The target is a cAMP regulatory protein from Anaerococcus, possibly a single domain of it. Its binding site is a largely hydrophobic surface formed by helices and an adjoining loop.

Target sequence: MDLRQIPIFKNLSDEDLKTLTQKTKFEEKVFEKDMQIFTVGEVTGNMYYLIEGSILVYKIDPNGKRFIIRKFNKPSIFGEVYSYFEEAFDFSAQAETKCKVLIIHDFKKLFEINSPYNFLISYINLVSKKCLQLSRSNQITSQSTLRQKIAKYLLVHEENGLVKIDLSREEWADILATTRPSLSRELSKMIDDGLIEIKDKNIKIISRSKIADIT

The starting design is a 66-residue minibinder that meets this site mainly through helices 1 and 3.

Starting sequence: HMSKAEQMVKLMQDIIDNLKDPDKFEKAIDAYEDFINKNPGAFDSFQLKLILAITKYTLEQSRKNQ

Folding the sequences together gives this model.
């Protein structure tokens, strides 16, 4: 694998990459469906990067029942915090599908061997994007009624009172945690109430103040 | 009105902007740490804790090389 495909290594020079691969072990490993990447209680010291496939992260509750904490289904870094601190995981990671994972051994050594500035900047930028994306999603899904969810979505995405919906009604309903029939009915009611107009993929906000009052 | 996410991103940007001045870098790290401690449920804390650990390590190394 070309290590520069990983965002935190994108800007490394050939010299830095050579030093990194001489000082730490990089291992690309395939995990078949249901194989464990790591298990609760394990201390690995490794960083994991999902190249391809899907991974479930889960815990065991005090009654012995498994529950899913998170799913990774696109290229992602995981397990790095516990590995940096050399602490035992309190969760497990399992391949949901056949996975290709890059394992970076002795993760803490990345900061002791190479300049930390480029890694730190890249990691901060990655986390910053996640924070903004999650905040935007939380603002929409925290609304208690479907009308409120639609109104918040429109306010977050409007440009000069116009919102372009490049999503199918089913996709948009999924984002709003509702069904397509319910979304369609509520949109019709909001048109009837004089709050919005819909033409093709465009929604026009008629009264911004009335839309804001809903939220 | 600045959201919690926007405040966090600004604090992280201040860390980046002050990397080369150890005293300003330390102040930026302290402000970041104070914010995450006061907002424990707002974000995925795993990555925020790692940023904190890396920045503190980087500061420590910077001061040892003086």
């Amino acid at each position: 694998m070309d290590l520069r495909q990983i965002p935190i290594f994108k800007n490394l020079s050939d010299e830095d990459l050579k030093t990194l691969t001489q000082k730490t072990k990089f291992e690309e490993k395939v995990f078949e469906k249901d194989m464990q990447i790591f298990t609760v209680g394990e201390v690995t010291g490794n960083m994991y990067y999902l190249i391809e496939g899907s991974i479930l992260v889960y815990k065991i509750d005090p009654n012995g029942k498994r529950f899913i904490i998170r799913k990774f289904n696109k290229p992602s870094i995981f397990g790095e915090v516990y590995s940096y601190f050399e602490e035992a995981f309190d969760f497990s990671a399992q391949a949901e599908t056949k996975c290709k994972v890059l394992i970076i051994h002795d993760f803490k050594k990345l900061f002791e061997i190479n300049s930390p500035y480029n890694f730190l900047i890249s990691y901060i930028n990655l986390v910053s994007k996640k924070c903004l994306q999650l905040s935007r999603s939380n603002q929409i899904t925290s609304q208690s009624t479907l009308r409120q969810k639609i109104a918040k979505y429109l306010l977050v995405h409007e440009e000069n009172g116009l919102v372009k919906i490049d999503l199918s009604r089913e996709e948009w309903a999924d984002i709003l945690a509702t069904t397509r029939p319910s979304l369609s009915r509520e949109l019709s009611k909001m048109i009837d109430d004089g709050l919005i107009e819909i033409k093709d993929k465009n929604i026009k906000i008629i009264s911004r103040s009335k839309i804001a009052d809903i939220t | 009105h600045m959201s919690k996410a926007e405040q966090m991103v600004k604090l992280m940007q201040d860390i980046i902007d002050n990397l080369k001045d150890p005293d300003k870098f330390e102040k930026a790290i302290d402000a970041y740490e104070d914010f995450i401690n006061k907002n424990p449920g707002a974000f995925d804390s795993f990555q925020l804790k790692l940023i904190l650990a890396i920045t503190k390590y980087t500061l420590e190394q910077s001061r040892k090389n003086q």

All structures and binding outcomes here are computed, and none comes from an experiment. Each design makes substitutions in the reference, the best binder so far, which at first is the starting design. Residues numbered 80 and above belong to the target.

What does Met8→Trp + Val9→Ser do in helix 1?

Prediction: It gives a far poorer predicted binder. In the reference, Met8 grazes target Cys131 and Val9 rests against Ser128 and Leu132. The variant cannot be placed reliably. Serine probably gives up nonpolar packing and tryptophan may crowd the site, but their effects are not separated.

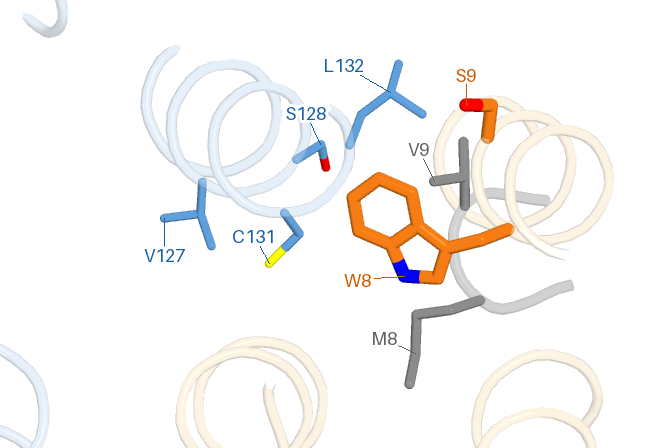
Met8→Trp + Val9→Ser near target Ser128, Cys131 and Leu132, with old side chains gray, new ones orange and target residues blue. Throughout, dashed lines are the polar contacts of just the one model drawn; the text goes by what most predictions agree on, which may be fewer bonds.

How does Met12→Ile fare?

Prediction: The design ranks far lower. Met12 in helix 1 lies against target Ile124 and Val127, and with isoleucine no dependable binding mode emerges. Both residues are hydrophobic, so methionine's reach and flexibility may be what matters.

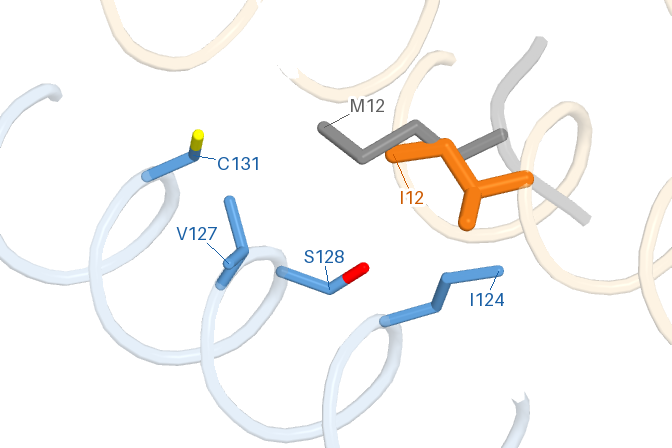
Met12→Ile beside target Ile124, Val127 and Ser128.

What follows from Ile16→Leu + Thr55→Val?

Prediction: A predicted gain, and this design becomes the reference. Leu16 in helix 1 keeps isoleucine's contacts with target Ile121 and Ile124. In helix 3, Thr55 sits against target Leu120, whereas Val55 only brushes Ile124. Replacing a hydroxyl with a methyl may suit these nonpolar surroundings, though this comparison credits neither substitution alone.

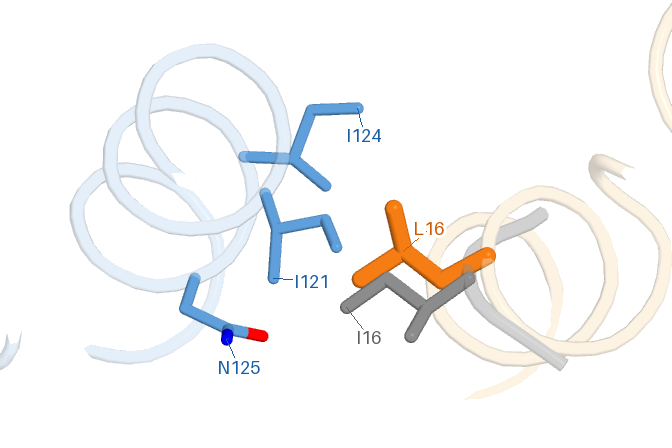
Ile16→Leu beside target Ile121, Ile124 and Asn125.

Where does Leu19→Val + Leu50→Phe rank?

Prediction: Far below the reference. Leu19, in a binder loop, touches target Ile121, while Leu50 in helix 3 nestles among Val81, Tyr84, Phe85 and Tyr123. The variant's placement is uncertain. Valine may fall short, the phenyl ring may overfill its pocket, or both.

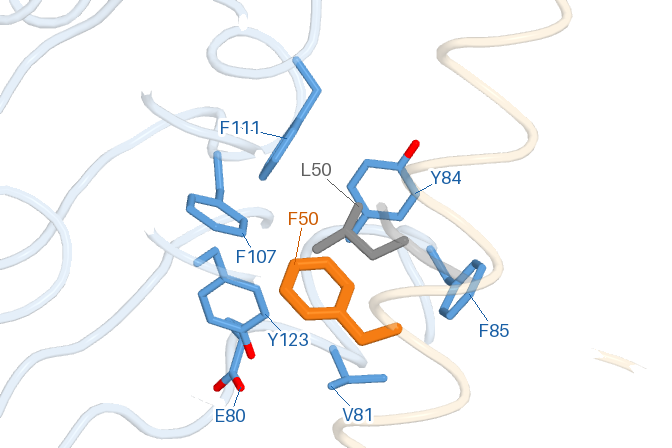
Leu50→Phe among target Val81, Tyr84, Phe85 and Tyr123.

What is the effect of Ala5→Leu + Met8→Asp?

Prediction: A large predicted loss. Early in helix 1, Ala5 skims target Cys131, Leu132 and Ser135, and Met8 just reaches Cys131. The variant yields no trustworthy complex. Added bulk or a poorly solvated charge could be responsible, even where contact is light.

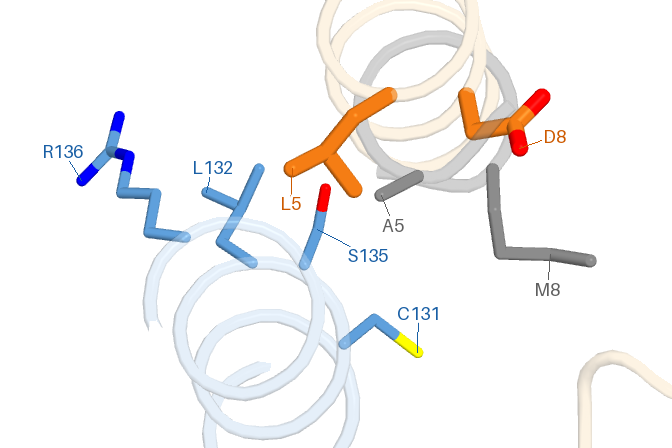
Ala5→Leu + Met8→Asp, laid onto the reference pose, near target Cys131, Leu132 and Ser135.

How does Gln61→Ile compare?

Prediction: It is a much poorer predicted binder. Gln61, late in helix 3, lightly touches target Ile113, while isoleucine holds no lasting contact. So small a difference does not explain the size of the loss.

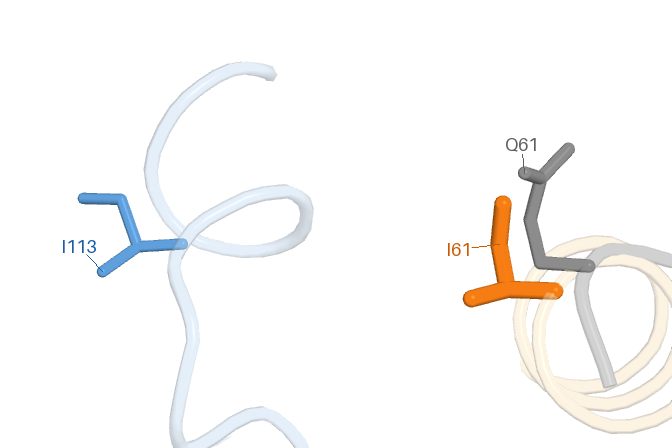
Gln61→Ile near target Ile113.

What happens with Ala53→Phe?

Prediction: The ranking falls steeply. Ala53 in helix 3 sets its methyl group against target Phe85, and the variant has no reliable bound arrangement. The helix probably lies too close to the target here to admit a ring.

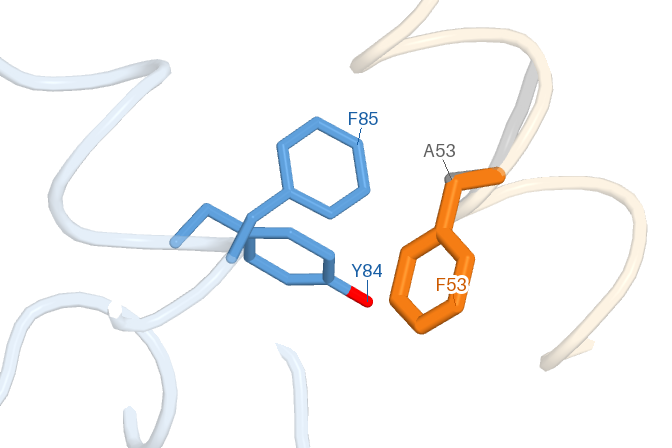
Ala53→Phe, overlaid on the reference pose, beside target Tyr84 and Phe85.

What does Phe46→Gly bring?

Prediction: A better predicted binder, which becomes the reference. Phe46 in helix 3 leans on target Val81 and Tyr82, whereas glycine scarcely reaches Val81. Reduced contact does not account for a gain, though removing the ring might let the helix settle more comfortably.

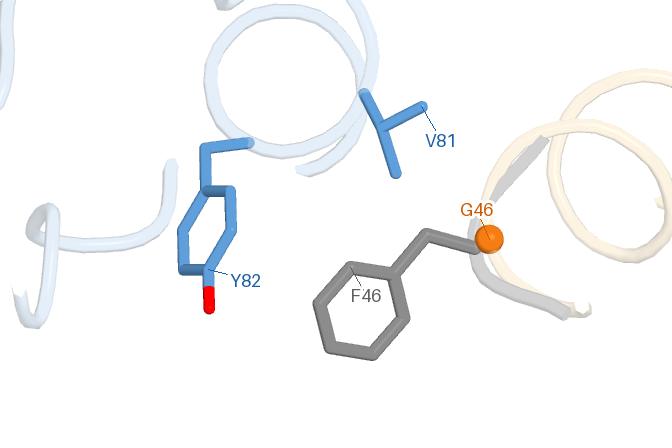
Phe46→Gly beside target Val81 and Tyr82.

How does the design with Leu50→Val + Ile54→Arg do?

Prediction: It ranks far lower. In the middle of helix 3, Leu50 meets target Val81, Tyr84 and Tyr123, and Ile54 meets Tyr84, Phe111 and Leu120. The variant cannot be positioned with confidence. Valine may leave a gap, and arginine would bring charge into a hydrophobic patch, so either could contribute.

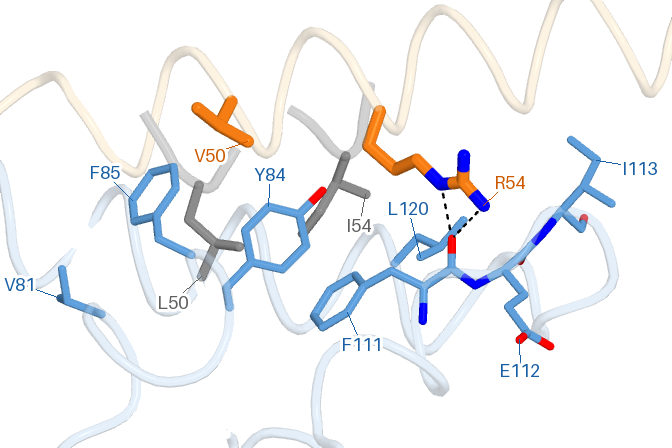
Leu50→Val + Ile54→Arg among target Val81, Tyr84, Phe111 and Leu120.

What comes of Met12→Glu?

Prediction: The predicted loss is large. Met12 lies along target Ile124 and Ser128 in this reference, and glutamate leaves the binding mode unresolved. Burying a carboxylate is probably costly. Together with the isoleucine result, this suggests that both shape and nonpolar character matter here.

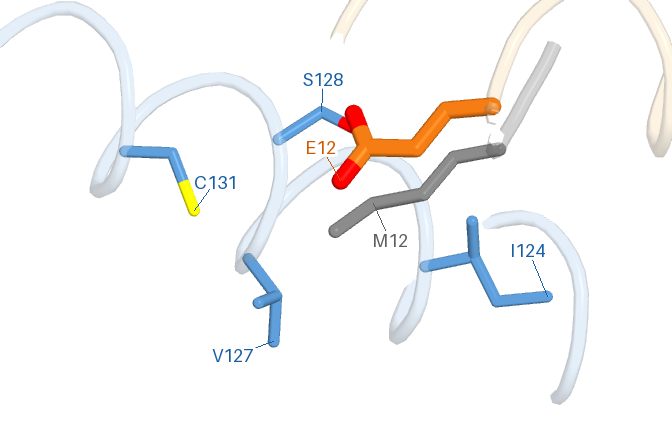
Met12→Glu, superimposed on the reference pose, near target Ile124, Val127 and Ser128.

Where does Gly46→Ser + Gln61→Ile stand?

Prediction: Far below the reference. Ser46 sits more snugly against target Val81, but Ile61 loses touch with Ile113. Binder Leu19 and Val55 gain contact with target Tyr117 and Leu120, respectively. However, binder Asp44 loses its salt bridge to Lys130, and binder Tyr57 its hydrogen bond to the Ile113 backbone. Gln61→Ile alone gives a large loss in an earlier reference, so serine need not be the cause.

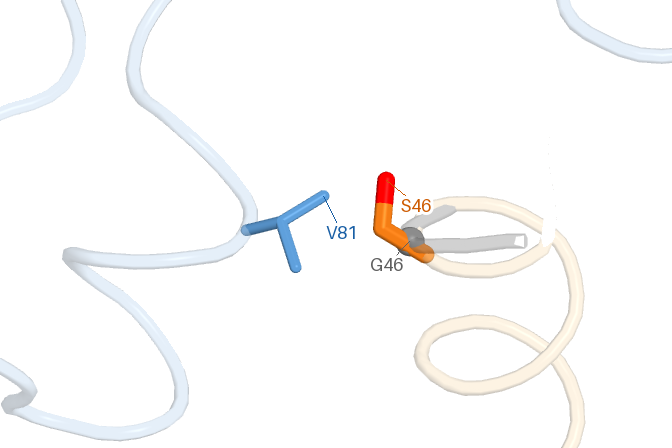
Gly46→Ser beside target Val81.

How does Thr58→Arg rank?

Prediction: About level, so the reference keeps threonine. Thr58 in helix 3 rests on target Tyr117. Arginine retains that contact, reaches Ile113 and hydrogen-bonds to the Glu112 backbone, while binder Gln61 settles against Ile113. The cost of ordering a long, flexible side chain may offset these additions.

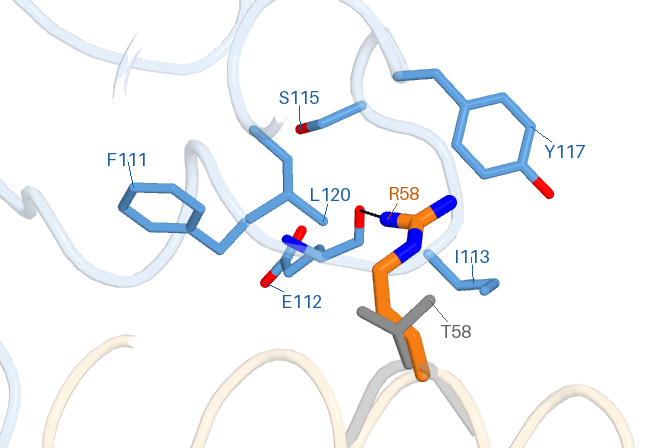
Thr58→Arg near target Glu112, Ile113 and Tyr117.

What is the outcome of Ala53→Met?

Prediction: A far poorer predicted binder. Methionine still meets target Phe85, and binder Gln61 gains packing with Ile113. But along helix 3, Ile54 parts from target Leu120, Thr58 from Tyr117, and Tyr57 loses its hydrogen bond to Ile113. As with phenylalanine, extra bulk probably displaces the helix.

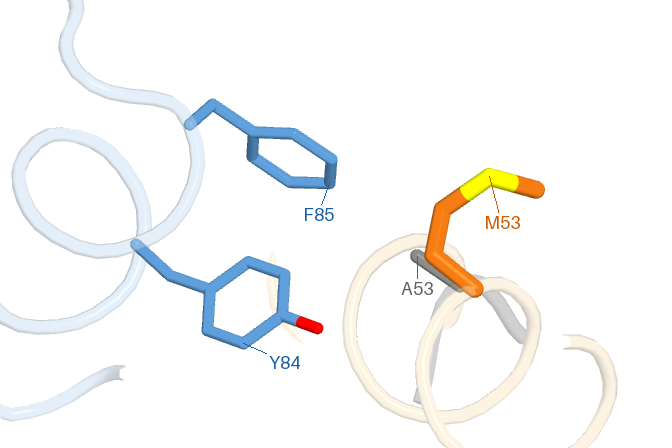
Ala53→Met beside target Tyr84 and Phe85.

What does Gln47→Met do?

Prediction: It ranks lower. Gln47 in helix 3 hydrogen-bonds to target Glu80 and Lys130 while touching Val127. Methionine lies against Val127 and Lys130 without those bonds. Binder Gln61 gains contact with Ile113, but the Asp44 salt bridge, the Tyr57 hydrogen bond and Thr58's contact with Tyr117 disappear. The amide seems to help position the helix.

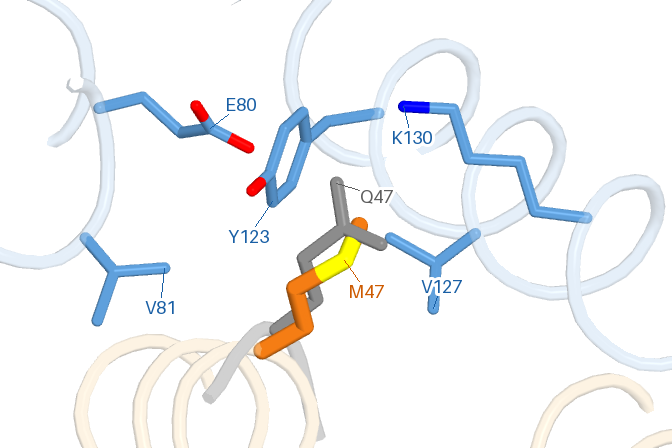
Gln47→Met among target Glu80, Val127 and Lys130.

How does Gln47→Phe compare with the reference?

Prediction: It shows a large predicted loss. The ring meets target Val81, Lys130 and Leu134 but cannot supply glutamine's hydrogen bonds. Binder Ile54 trades Leu120 for Tyr123 and Tyr57 gains Phe111, while the Asp44 salt bridge and Thr58's contact with Tyr117 are lost. New hydrophobic contacts apparently cannot replace the polar ones.

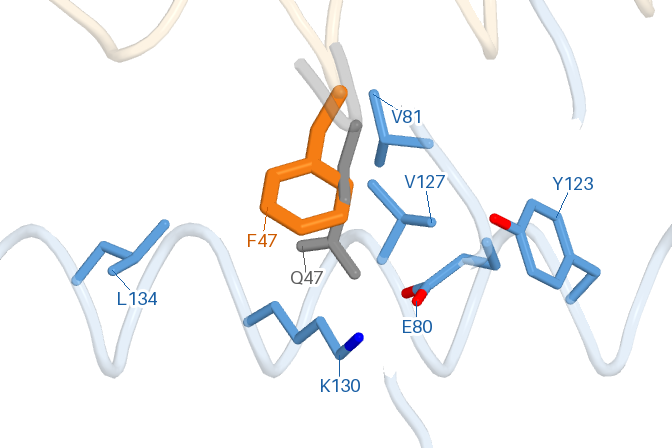
Gln47→Phe among target Glu80, Val81, Lys130 and Leu134.

What results from Leu16→Ile?

Prediction: The design ranks higher and becomes the reference. Either side chain rests against target Ile121 and Ile124. Binder Gln61 gains packing with Ile113 as Tyr57 loses its hydrogen bond there, an exchange that does not clearly explain the gain. Restoring the starting residue helps, which suggests that Val55 drives the earlier paired gain, although position 46 differs between the comparisons.

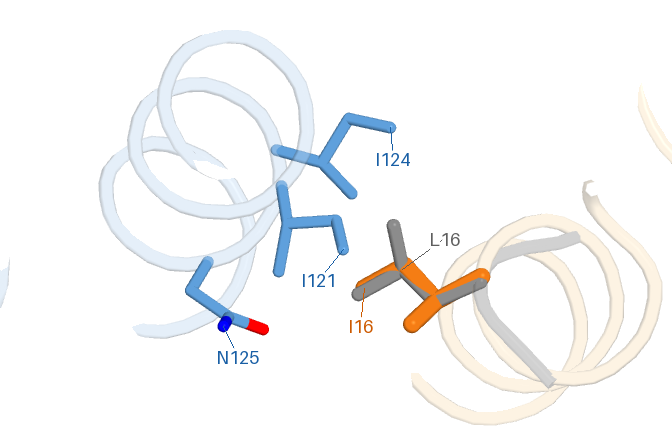
Leu16→Ile beside target Ile121, Ile124 and Asn125.

This last design is the best overall. It differs from the start by Phe46→Gly + Thr55→Val and is a far better predicted binder, with a confidently modelled interface.

Final sequence: HMSKAEQMVKLMQDIIDNLKDPDKFEKAIDAYEDFINKNPGAFDSGQLKLILAIVKYTLEQSRKNQ

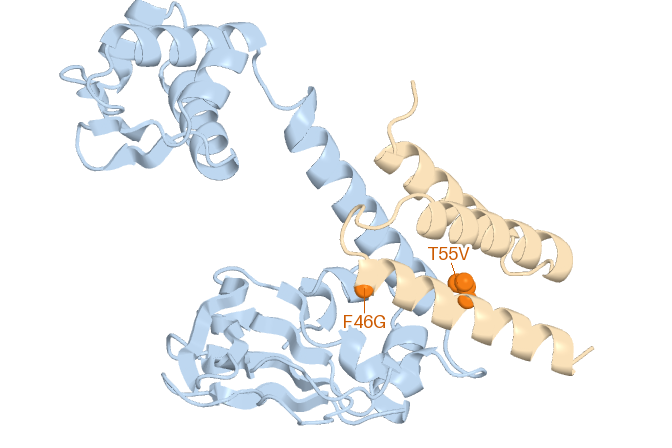
The final complex, with the target pale blue, the binder pale orange and the substitutions Phe46→Gly + Thr55→Val marked by orange spheres.

The predictions favor a closely fitted hydrophobic face. On binder helix 1, Val9, flexible Met12 and branched Ile16 cover the target helix from Ile121 to Leu132. On helix 3, aliphatic Leu50 and Ile54 fill the aromatic patch around target Tyr84, with a small alanine at 53 against Phe85. Glycine is preferred to phenylalanine at 46, and valine probably to threonine at 55.

They also favor polar partners beside that face: binder Gln47 for target Glu80 and Lys130, Asp44 for Lys130, and glutamine rather than isoleucine at 61. The substitutions to avoid are bulk at 53, branching or negative charge at 12, and nonpolar replacements at 47. Resizing 50, charging 54 and altering 5, 8, 9 or 19 also look risky, though that evidence comes only from paired substitutions.